The starting design was an antibody Fv directed at a DUF493 domain-containing protein from Spirochaetaceae. All structures and effects on binding described here came from computational prediction, with no laboratory measurement.

Target sequence: MKQELQFPLIYDLRVIYGGVATEGISKITRLLKDLSIECCNEVIKPGGKPNLSRLAFSITLISKEQMDSLYSNLNSVPGIKWAT

Starting design: VH: EVKLHQSGAELVNPGASVKISCKAPGYTFTSKWTEWVKQRPGHGLEWIGEINTGNGDTNYNEKFKDKATFTADTSSNTAYMQLSSLTSDDSAVYYCAKLGFAYWGQGTTVTVSS VL: DIELTQSPSSMYASLGERVTITCKASQDVRKHFNWFQQKPGKSPKTLIYHASLLMDGVPSRFSGSGSGQDYSLIISSLEFEDMGIYYCLQKGSLPPTFGGGTKLELK

Predicted structure:
Amino acid sequence: MKQELQFPLIYDLRVIYGGVATEGISKITRLLKDLSIECCNEVIKPGGKPNLSRLAFSITLISKEQMDSLYSNLNSVPGIKWAT
Amino acid sequence: EVKLHQSGAELVNPGASVKISCKAPGYTFTSKWTEWVKQRPGHGLEWIGEINTGNGDTNYNEKFKDKATFTADTSSNTAYMQLSSLTSDDSAVYYCAKLGFAYWGQGTTVTVSS
Amino acid sequence: DIELTQSPSSMYASLGERVTITCKASQDVRKHFNWFQQKPGKSPKTLIYHASLLMDGVPSRFSGSGSGQDYSLIISSLEFEDMGIYYCLQKGSLPPTFGGGTKLELK
């Protein structure tokens, strides 16, 4: 049987950002607050390059609809190359 | 139920300054962005600006950038808004909000005497 | 700035009636859109965020819909406690802006 996601869900959102890490953090944390998604931590992961940042965000998702909103809106943030 | 607590009402003289606080008592908000809103009777609501309490980043509505100054105390999770050079047009209820306006403070009434 | 045109500005409705309040944005705000209620002398209470997501503790008779520029708040069966002023707001573009409000009164 396939398990359904149980909410609230603490989720590790990982992002590859094509630019400076602080810029990516600002853009993504503003999106998260605009979607009313709580974020308790932002991390710059090792292994980035000057124009390619590896970012991680500890977020709380309260429903599947909120999760779907997040992923559809991540596609419209300039500079995001990949997100989990 | 209101989760954000603002400082109490202010009665002030024209030309003075006032500083309003916004805190989440007994509850930790992980969102670091705090919004500030002005409401005057008959004039609707206006966004004043926002501050990130974690790094101090601000965005001001151009209409208010010479009126309002935001500061924060990250250790107490408290945001502040100072209003300067007060006039009667500044008499209003001021709200803080968090998490993209999901949660609102109880409001702080500022009355500028004539 | 994005202008929000909220309609109607006021209305009368009977208990049990379906109520619809609309808000049109001057530009696409991509569902970055809230609805809130304010009773006289009280602080705002958010009902709906992200166009259609219900805040915890808000009765299921409230719903939101819309995308792009056109958004609606629906009360499926009006209750006495639903009187007050309803506002829309957009947070898709700086500065965030607010609708003019809809005063909802019982017949």

Heavy- and light-chain residues carry the prefixes H: and L:, target residues carry none, and numbering is sequential along each chain.

The Fv sat across a target helix and the loop following it. On the helix, H:Trp33 lay against Arg30 and Lys33, H:Glu50 formed salt bridges with both, and H:Glu35 paired with Lys33. H:Leu99 met the loop at Ser36 and Glu38. The light chain covered Asp34 and Leu35 and reached a second helix running through Glu65 to Asn73.

## Candidate 1

Swapped into the starting design, H:Gly100 to Ala impaired predicted binding. This CDR-H3 glycine had made a backbone-to-backbone hydrogen bond with Lys33, and the variant could not be placed reliably. So close an approach may leave no room for a methyl group.

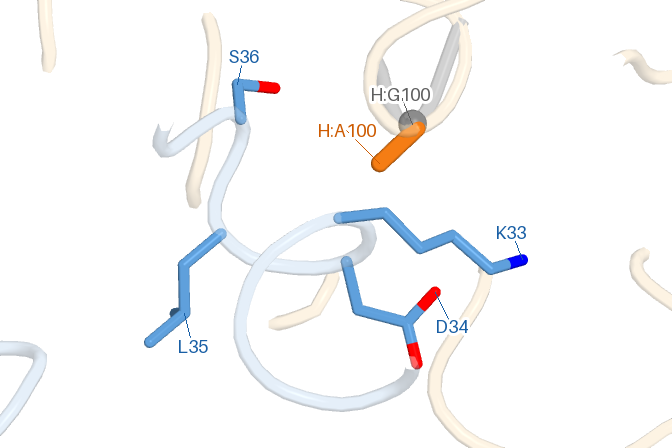
H:Gly100 to Ala, overlaid on the earlier pose near Lys33 and Ser36, with the old side chain gray, the new one orange and target residues blue. Only one of the repeated predictions is pictured each time, with dashes for its possible hydrogen bonds; the text goes by what most predictions agree on, which may be fewer bonds.

## Candidate 2

L:His32 to Leu gave a probable gain in predicted affinity and became the current lead. In CDR-L1, leucine gave up histidine's hydrogen bond to Asn73 but still rested on Leu35. A nonpolar partner for Leu35 apparently outweighed that bond.

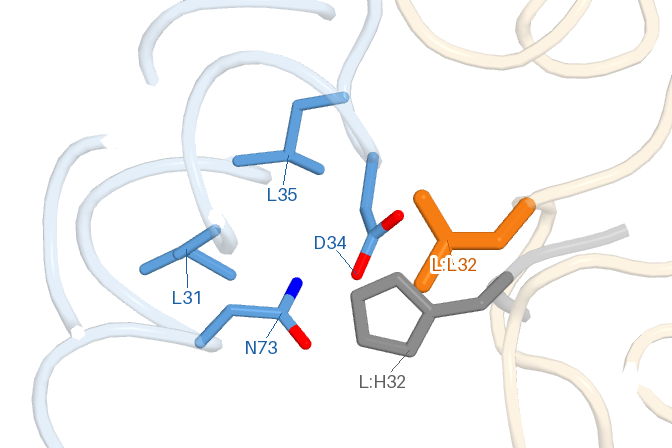
L:His32 to Leu, with Asp34, Leu35 and Asn73.

## Candidate 3

H:Trp33 to Tyr with H:Glu50 to Val made a much looser predicted binder than the current lead. No dependable pose emerged. The pair shrank the ring covering Thr29, Arg30 and Lys33 and removed an acid bridging the latter two; either could have been responsible.

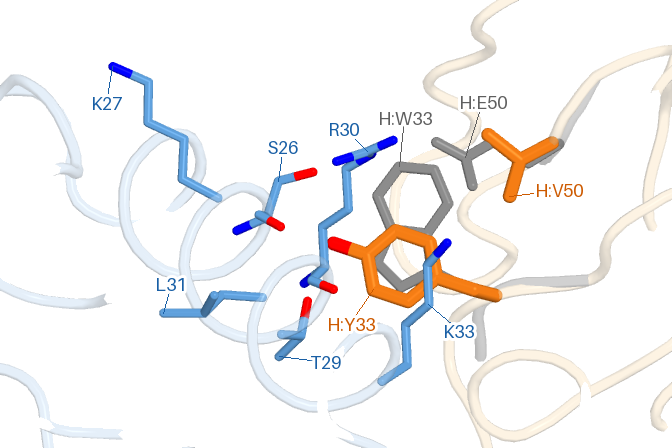
H:Trp33 to Tyr and H:Glu50 to Val, overlaid on the earlier pose near Thr29, Arg30 and Lys33.

## Candidate 4

For the variant combining H:Phe29 to Val, H:Glu35 to Asp and H:Asn52 to His, predicted affinity improved, and all three were carried forward. The shorter H:Asp35 kept the Lys33 salt bridge without glutamate's close approach to the like-charged Asp34. H:His52 gained a hydrogen bond to Glu42, while position 29 remained peripheral. Nearby, H:Thr30 and H:Ser31 gained backbone hydrogen bonds to Glu38, although H:Lys32 lost its Glu42 salt bridge. Individual contributions were unresolved.

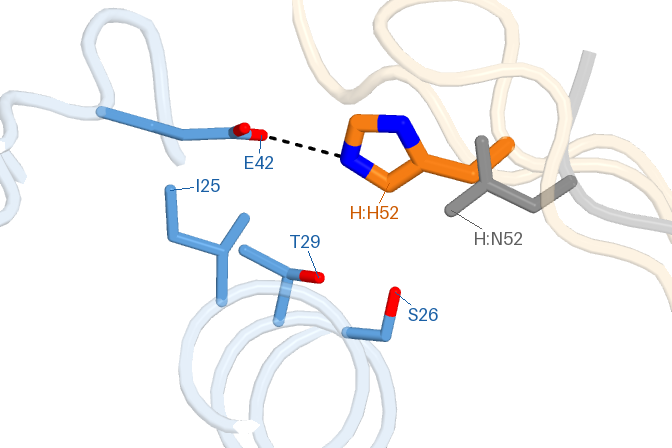
H:Asn52 to His, with Ser26, Thr29 and Glu42.

## Candidate 5

With H:Asp57 to His, L:Leu94 to Ile and L:Pro96 to Tyr, predicted affinity held steady, and the lead was retained. H:His57 preserved a hydrogen bond to Ser26 and added packing against it and Thr22. L:Tyr96 reached Arg30 and Asp34, where proline had made no lasting contact. However, L:Ile94 drew away from Arg30 and L:Lys91 lost its Ser36 hydrogen bond, possibly cancelling those gains.

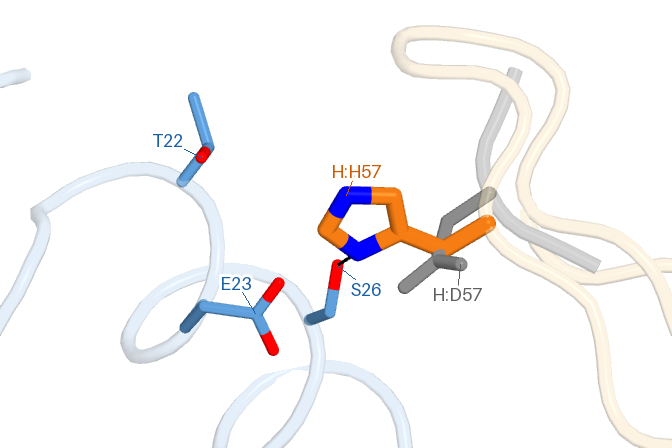
H:Asp57 to His, with Thr22 and Ser26.

## Candidate 6

Introduced together, H:Glu50 to Asp, H:Asp57 to His, H:Ala102 to Leu and L:Pro96 to Tyr boosted predicted binding, giving a new lead. H:Asp50 kept both salt bridges, and H:His57 again met Thr22 and Ser26. H:Leu102 pressed against Ser36, which alanine had only grazed. L:Tyr96 hydrogen-bonded to Arg30, Lys33 and Asp34. The comparison could not apportion credit among them.

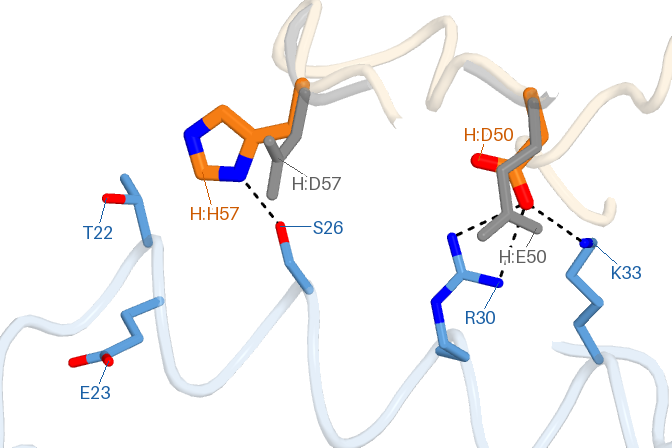
H:Glu50 to Asp and H:Asp57 to His, with Thr22, Ser26, Arg30 and Lys33.

## Candidate 7

H:Asn55 to Ser, H:Leu99 to Phe and L:Leu94 to Phe brought a large predicted loss in affinity. The shorter H:Ser55 no longer hydrogen-bonded to Ser26. H:Phe99 kept its backbone bond to Ser36 but lost leucine's packing against Ser36 and Ile37, suggesting that a flat ring fitted the loop poorly. L:Phe94 still lay against Arg30. No single cause was isolated.

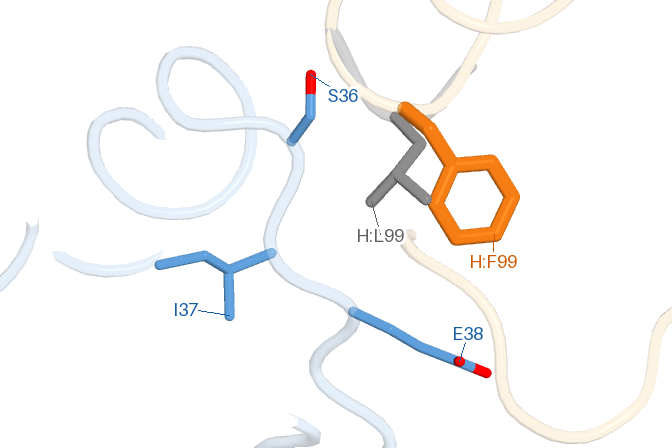
H:Leu99 to Phe, with Ser36, Ile37 and Glu38.

## Candidate 8

H:Leu99 to Pro, L:Arg30 to Val, L:Leu32 to Phe and L:Tyr96 to Leu made the Fv a far looser predicted binder. Its placement was uncertain, so explanations were tentative. Proline lacks a backbone NH and could have disturbed the bond to Ser36. L:Val30 and L:Leu96 could not reproduce their predecessors' side-chain hydrogen bonds, and L:Phe32 added bulk beside Leu35.

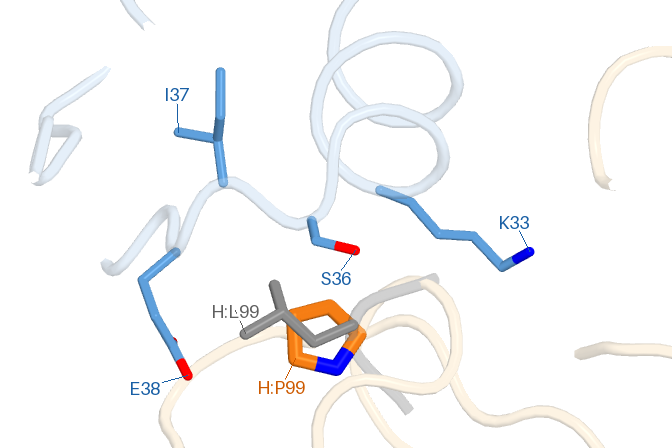
H:Leu99 to Pro, with Ser36, Ile37 and Glu38.

## Candidate 9

For the variant carrying L:Arg30 to Asn, L:Lys91 to Arg and L:Tyr96 to Phe, predicted affinity declined sharply. No trustworthy complex was obtained. L:Lys91 had hydrogen-bonded to Ser36 and the Asp34 backbone, where a broader guanidinium group might not fit. Position 96 also lost its hydroxyl, and the residue bonding to Asn73 was shortened.

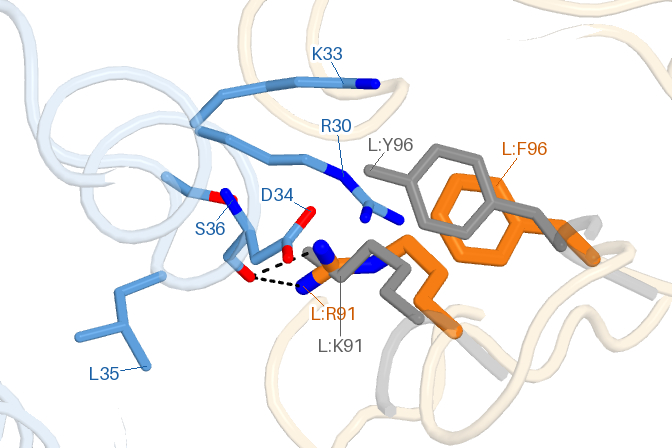
L:Lys91 to Arg and L:Tyr96 to Phe, with Arg30, Lys33, Asp34 and Ser36.

## Candidate 10

With L:Tyr49 changed to Ser, predicted affinity fell. This framework ring had rested on Ser36, which serine scarcely reached. H:Leu99 also lost contact with Ile37, and L:Lys91 its bond to Ser36, suggesting that the ring helped seat the whole loop.

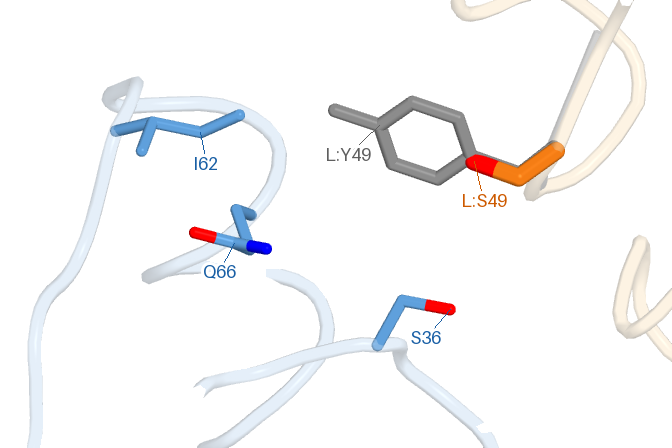
L:Tyr49 to Ser, with Ser36 and Ile62.

## Candidate 11

Swapped into the current lead, H:Leu102 to Ala impaired predicted binding. Packing against Ser36 largely disappeared, and H:Leu99 again lost Ile37. This reversion isolated one change from candidate 6 and indicated that the leucine contributed, probably by filling space beside the loop.

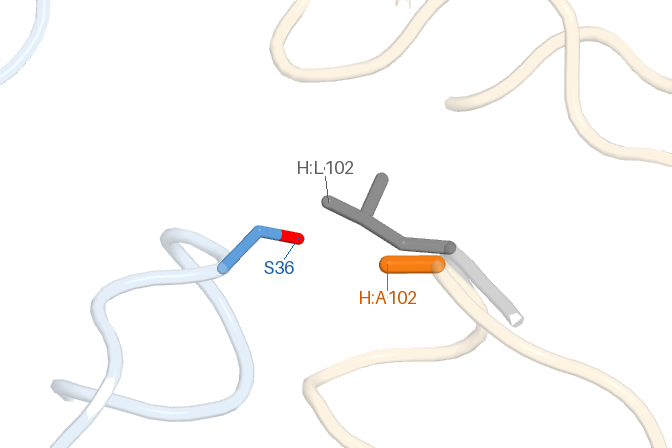
H:Leu102 to Ala, with Ser36.

## Candidate 12

H:Asp50 to Glu with L:Arg30 to Asn made no real difference to predicted affinity and was not adopted. Glutamate bridged Arg30 and Lys33 as aspartate had, and L:Asn30 still bonded to Asn73, although L:Lys91 lost its Ser36 bond. Either acid seemed adequate, and suspicion for candidate 9 shifted toward its other two changes.

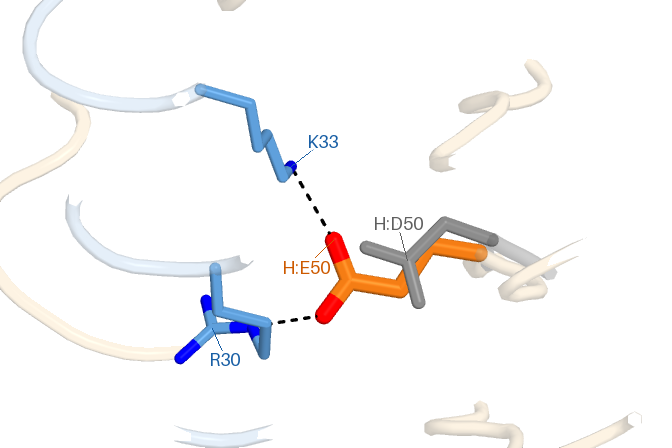
H:Asp50 to Glu, with Arg30 and Lys33.

## Candidate 13

H:Thr34 to Val with H:Asn59 to Glu made a tighter predicted binder, which became the current lead. The contacts did not explain this: position 34 stayed off the target and position 59 only brushed Arg30. Longer-range attraction between the new acid and Arg30 was one possibility.

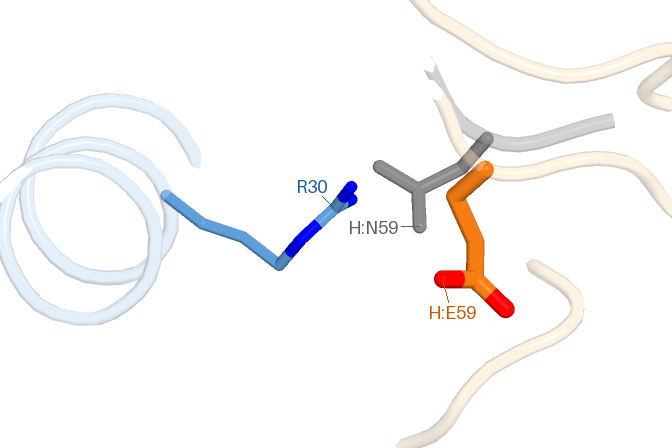
H:Asn59 to Glu, with Arg30.

## Candidate 14

For the H:Leu99 to Trp variant, predicted affinity declined steeply. Tryptophan retained contact with Glu38 but lost Ile37 and both the packing and backbone bond at Ser36. H:Thr30 also lost its hydrogen bonds to Glu38 and Cys39. The bulky ring probably displaced the loop from the heavy chain, consistent with the phenylalanine in candidate 7.

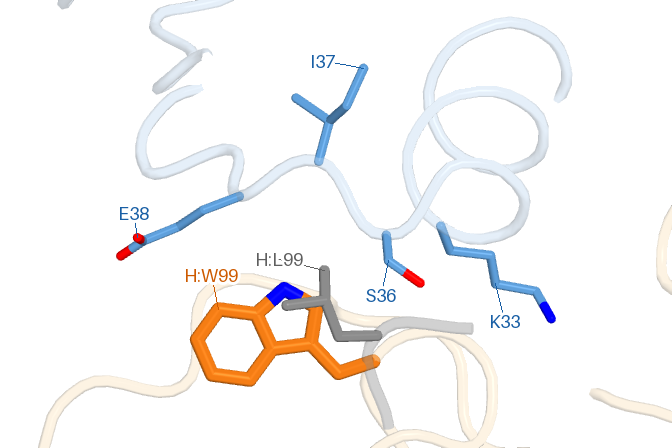
H:Leu99 to Trp, with Ser36, Ile37 and Glu38.

## Candidate 15

With H:Ser31 to Glu and L:Tyr49 to Phe, predicted affinity held steady, leaving the lead unchanged. H:Glu31 lost the backbone bond to Glu38 at little apparent cost. L:Phe49 covered Ser36 and Ile62 as tyrosine had. Alongside the serine variant, this suggested that the ring mattered more than its hydroxyl.

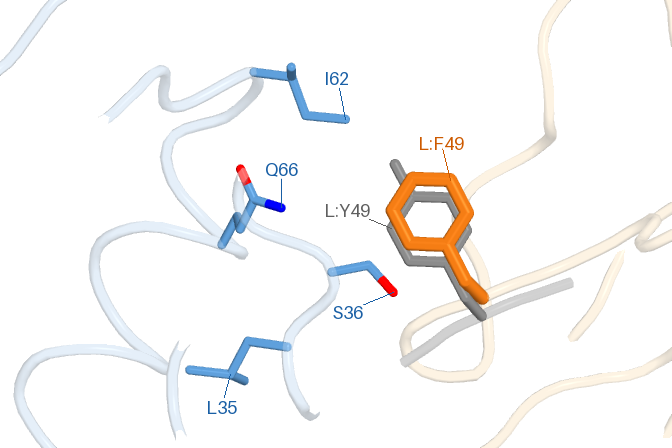
L:Tyr49 to Phe, with Ser36 and Ile62.

## Candidate 16

L:Leu53 to Phe and L:Tyr96 to Arg did not appreciably alter predicted binding and were not kept. L:Phe53 added packing against Glu65 and Gln66. L:Arg96 exchanged tyrosine's hydrogen bonds for a salt bridge to Asp34, but placed positive charge near Arg30 and Lys33. These effects may have offset one another.

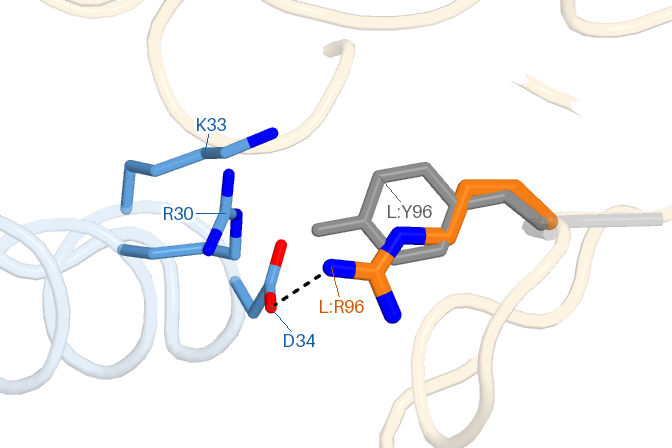
L:Tyr96 to Arg, with Arg30, Lys33 and Asp34.

## Final design and target preferences

Candidate 13 was the best overall, with a confidently modelled interface and much stronger predicted binding than the starting design.

Final design: VH: EVKLHQSGAELVNPGASVKISCKAPGYTVTSKWVDWVKQRPGHGLEWIGDIHTGNGHTEYNEKFKDKATFTADTSSNTAYMQLSSLTSDDSAVYYCAKLGFLYWGQGTTVTVSS VL: DIELTQSPSSMYASLGERVTITCKASQDVRKLFNWFQQKPGKSPKTLIYHASLLMDGVPSRFSGSGSGQDYSLIISSLEFEDMGIYYCLQKGSLPYTFGGGTKLELK

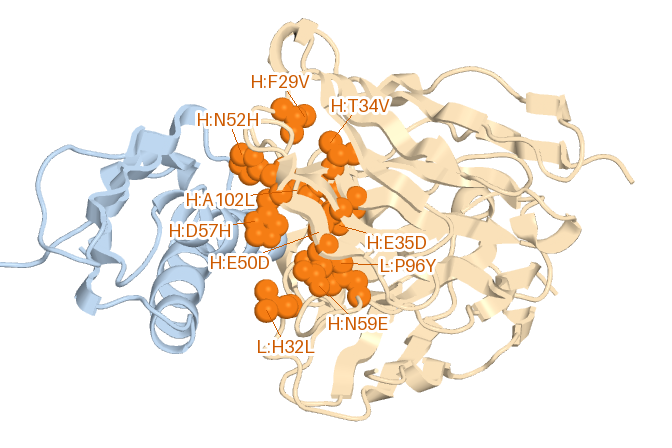
The final complex, with the target pale blue, the binder pale orange and side chains differing from the start shown as orange spheres.

On the helix, the predictions favored acids at H:35 and H:50 facing Lys33 and Arg30, tryptophan at H:33 over those side chains, and glycine at H:100 against the backbone. Leu35 was better served by leucine than histidine at L:32. The best design also had L:Lys91 and L:Tyr96 bonding around Asp34, and H:His52, H:Asn55 and H:His57 bonding to Glu42 or Ser26, although none was tested alone.

At the Ser36 to Glu38 loop, the predictions favored leucines at H:99 and H:102 and an aromatic ring at L:49. They disfavored shrinking H:102 or L:49, adding a side chain at H:100, and placing a bulky ring at H:99. Proline at H:99, arginine at L:91 and loss of the H:50 acid appeared only in poorly performing combinations and remained suspect.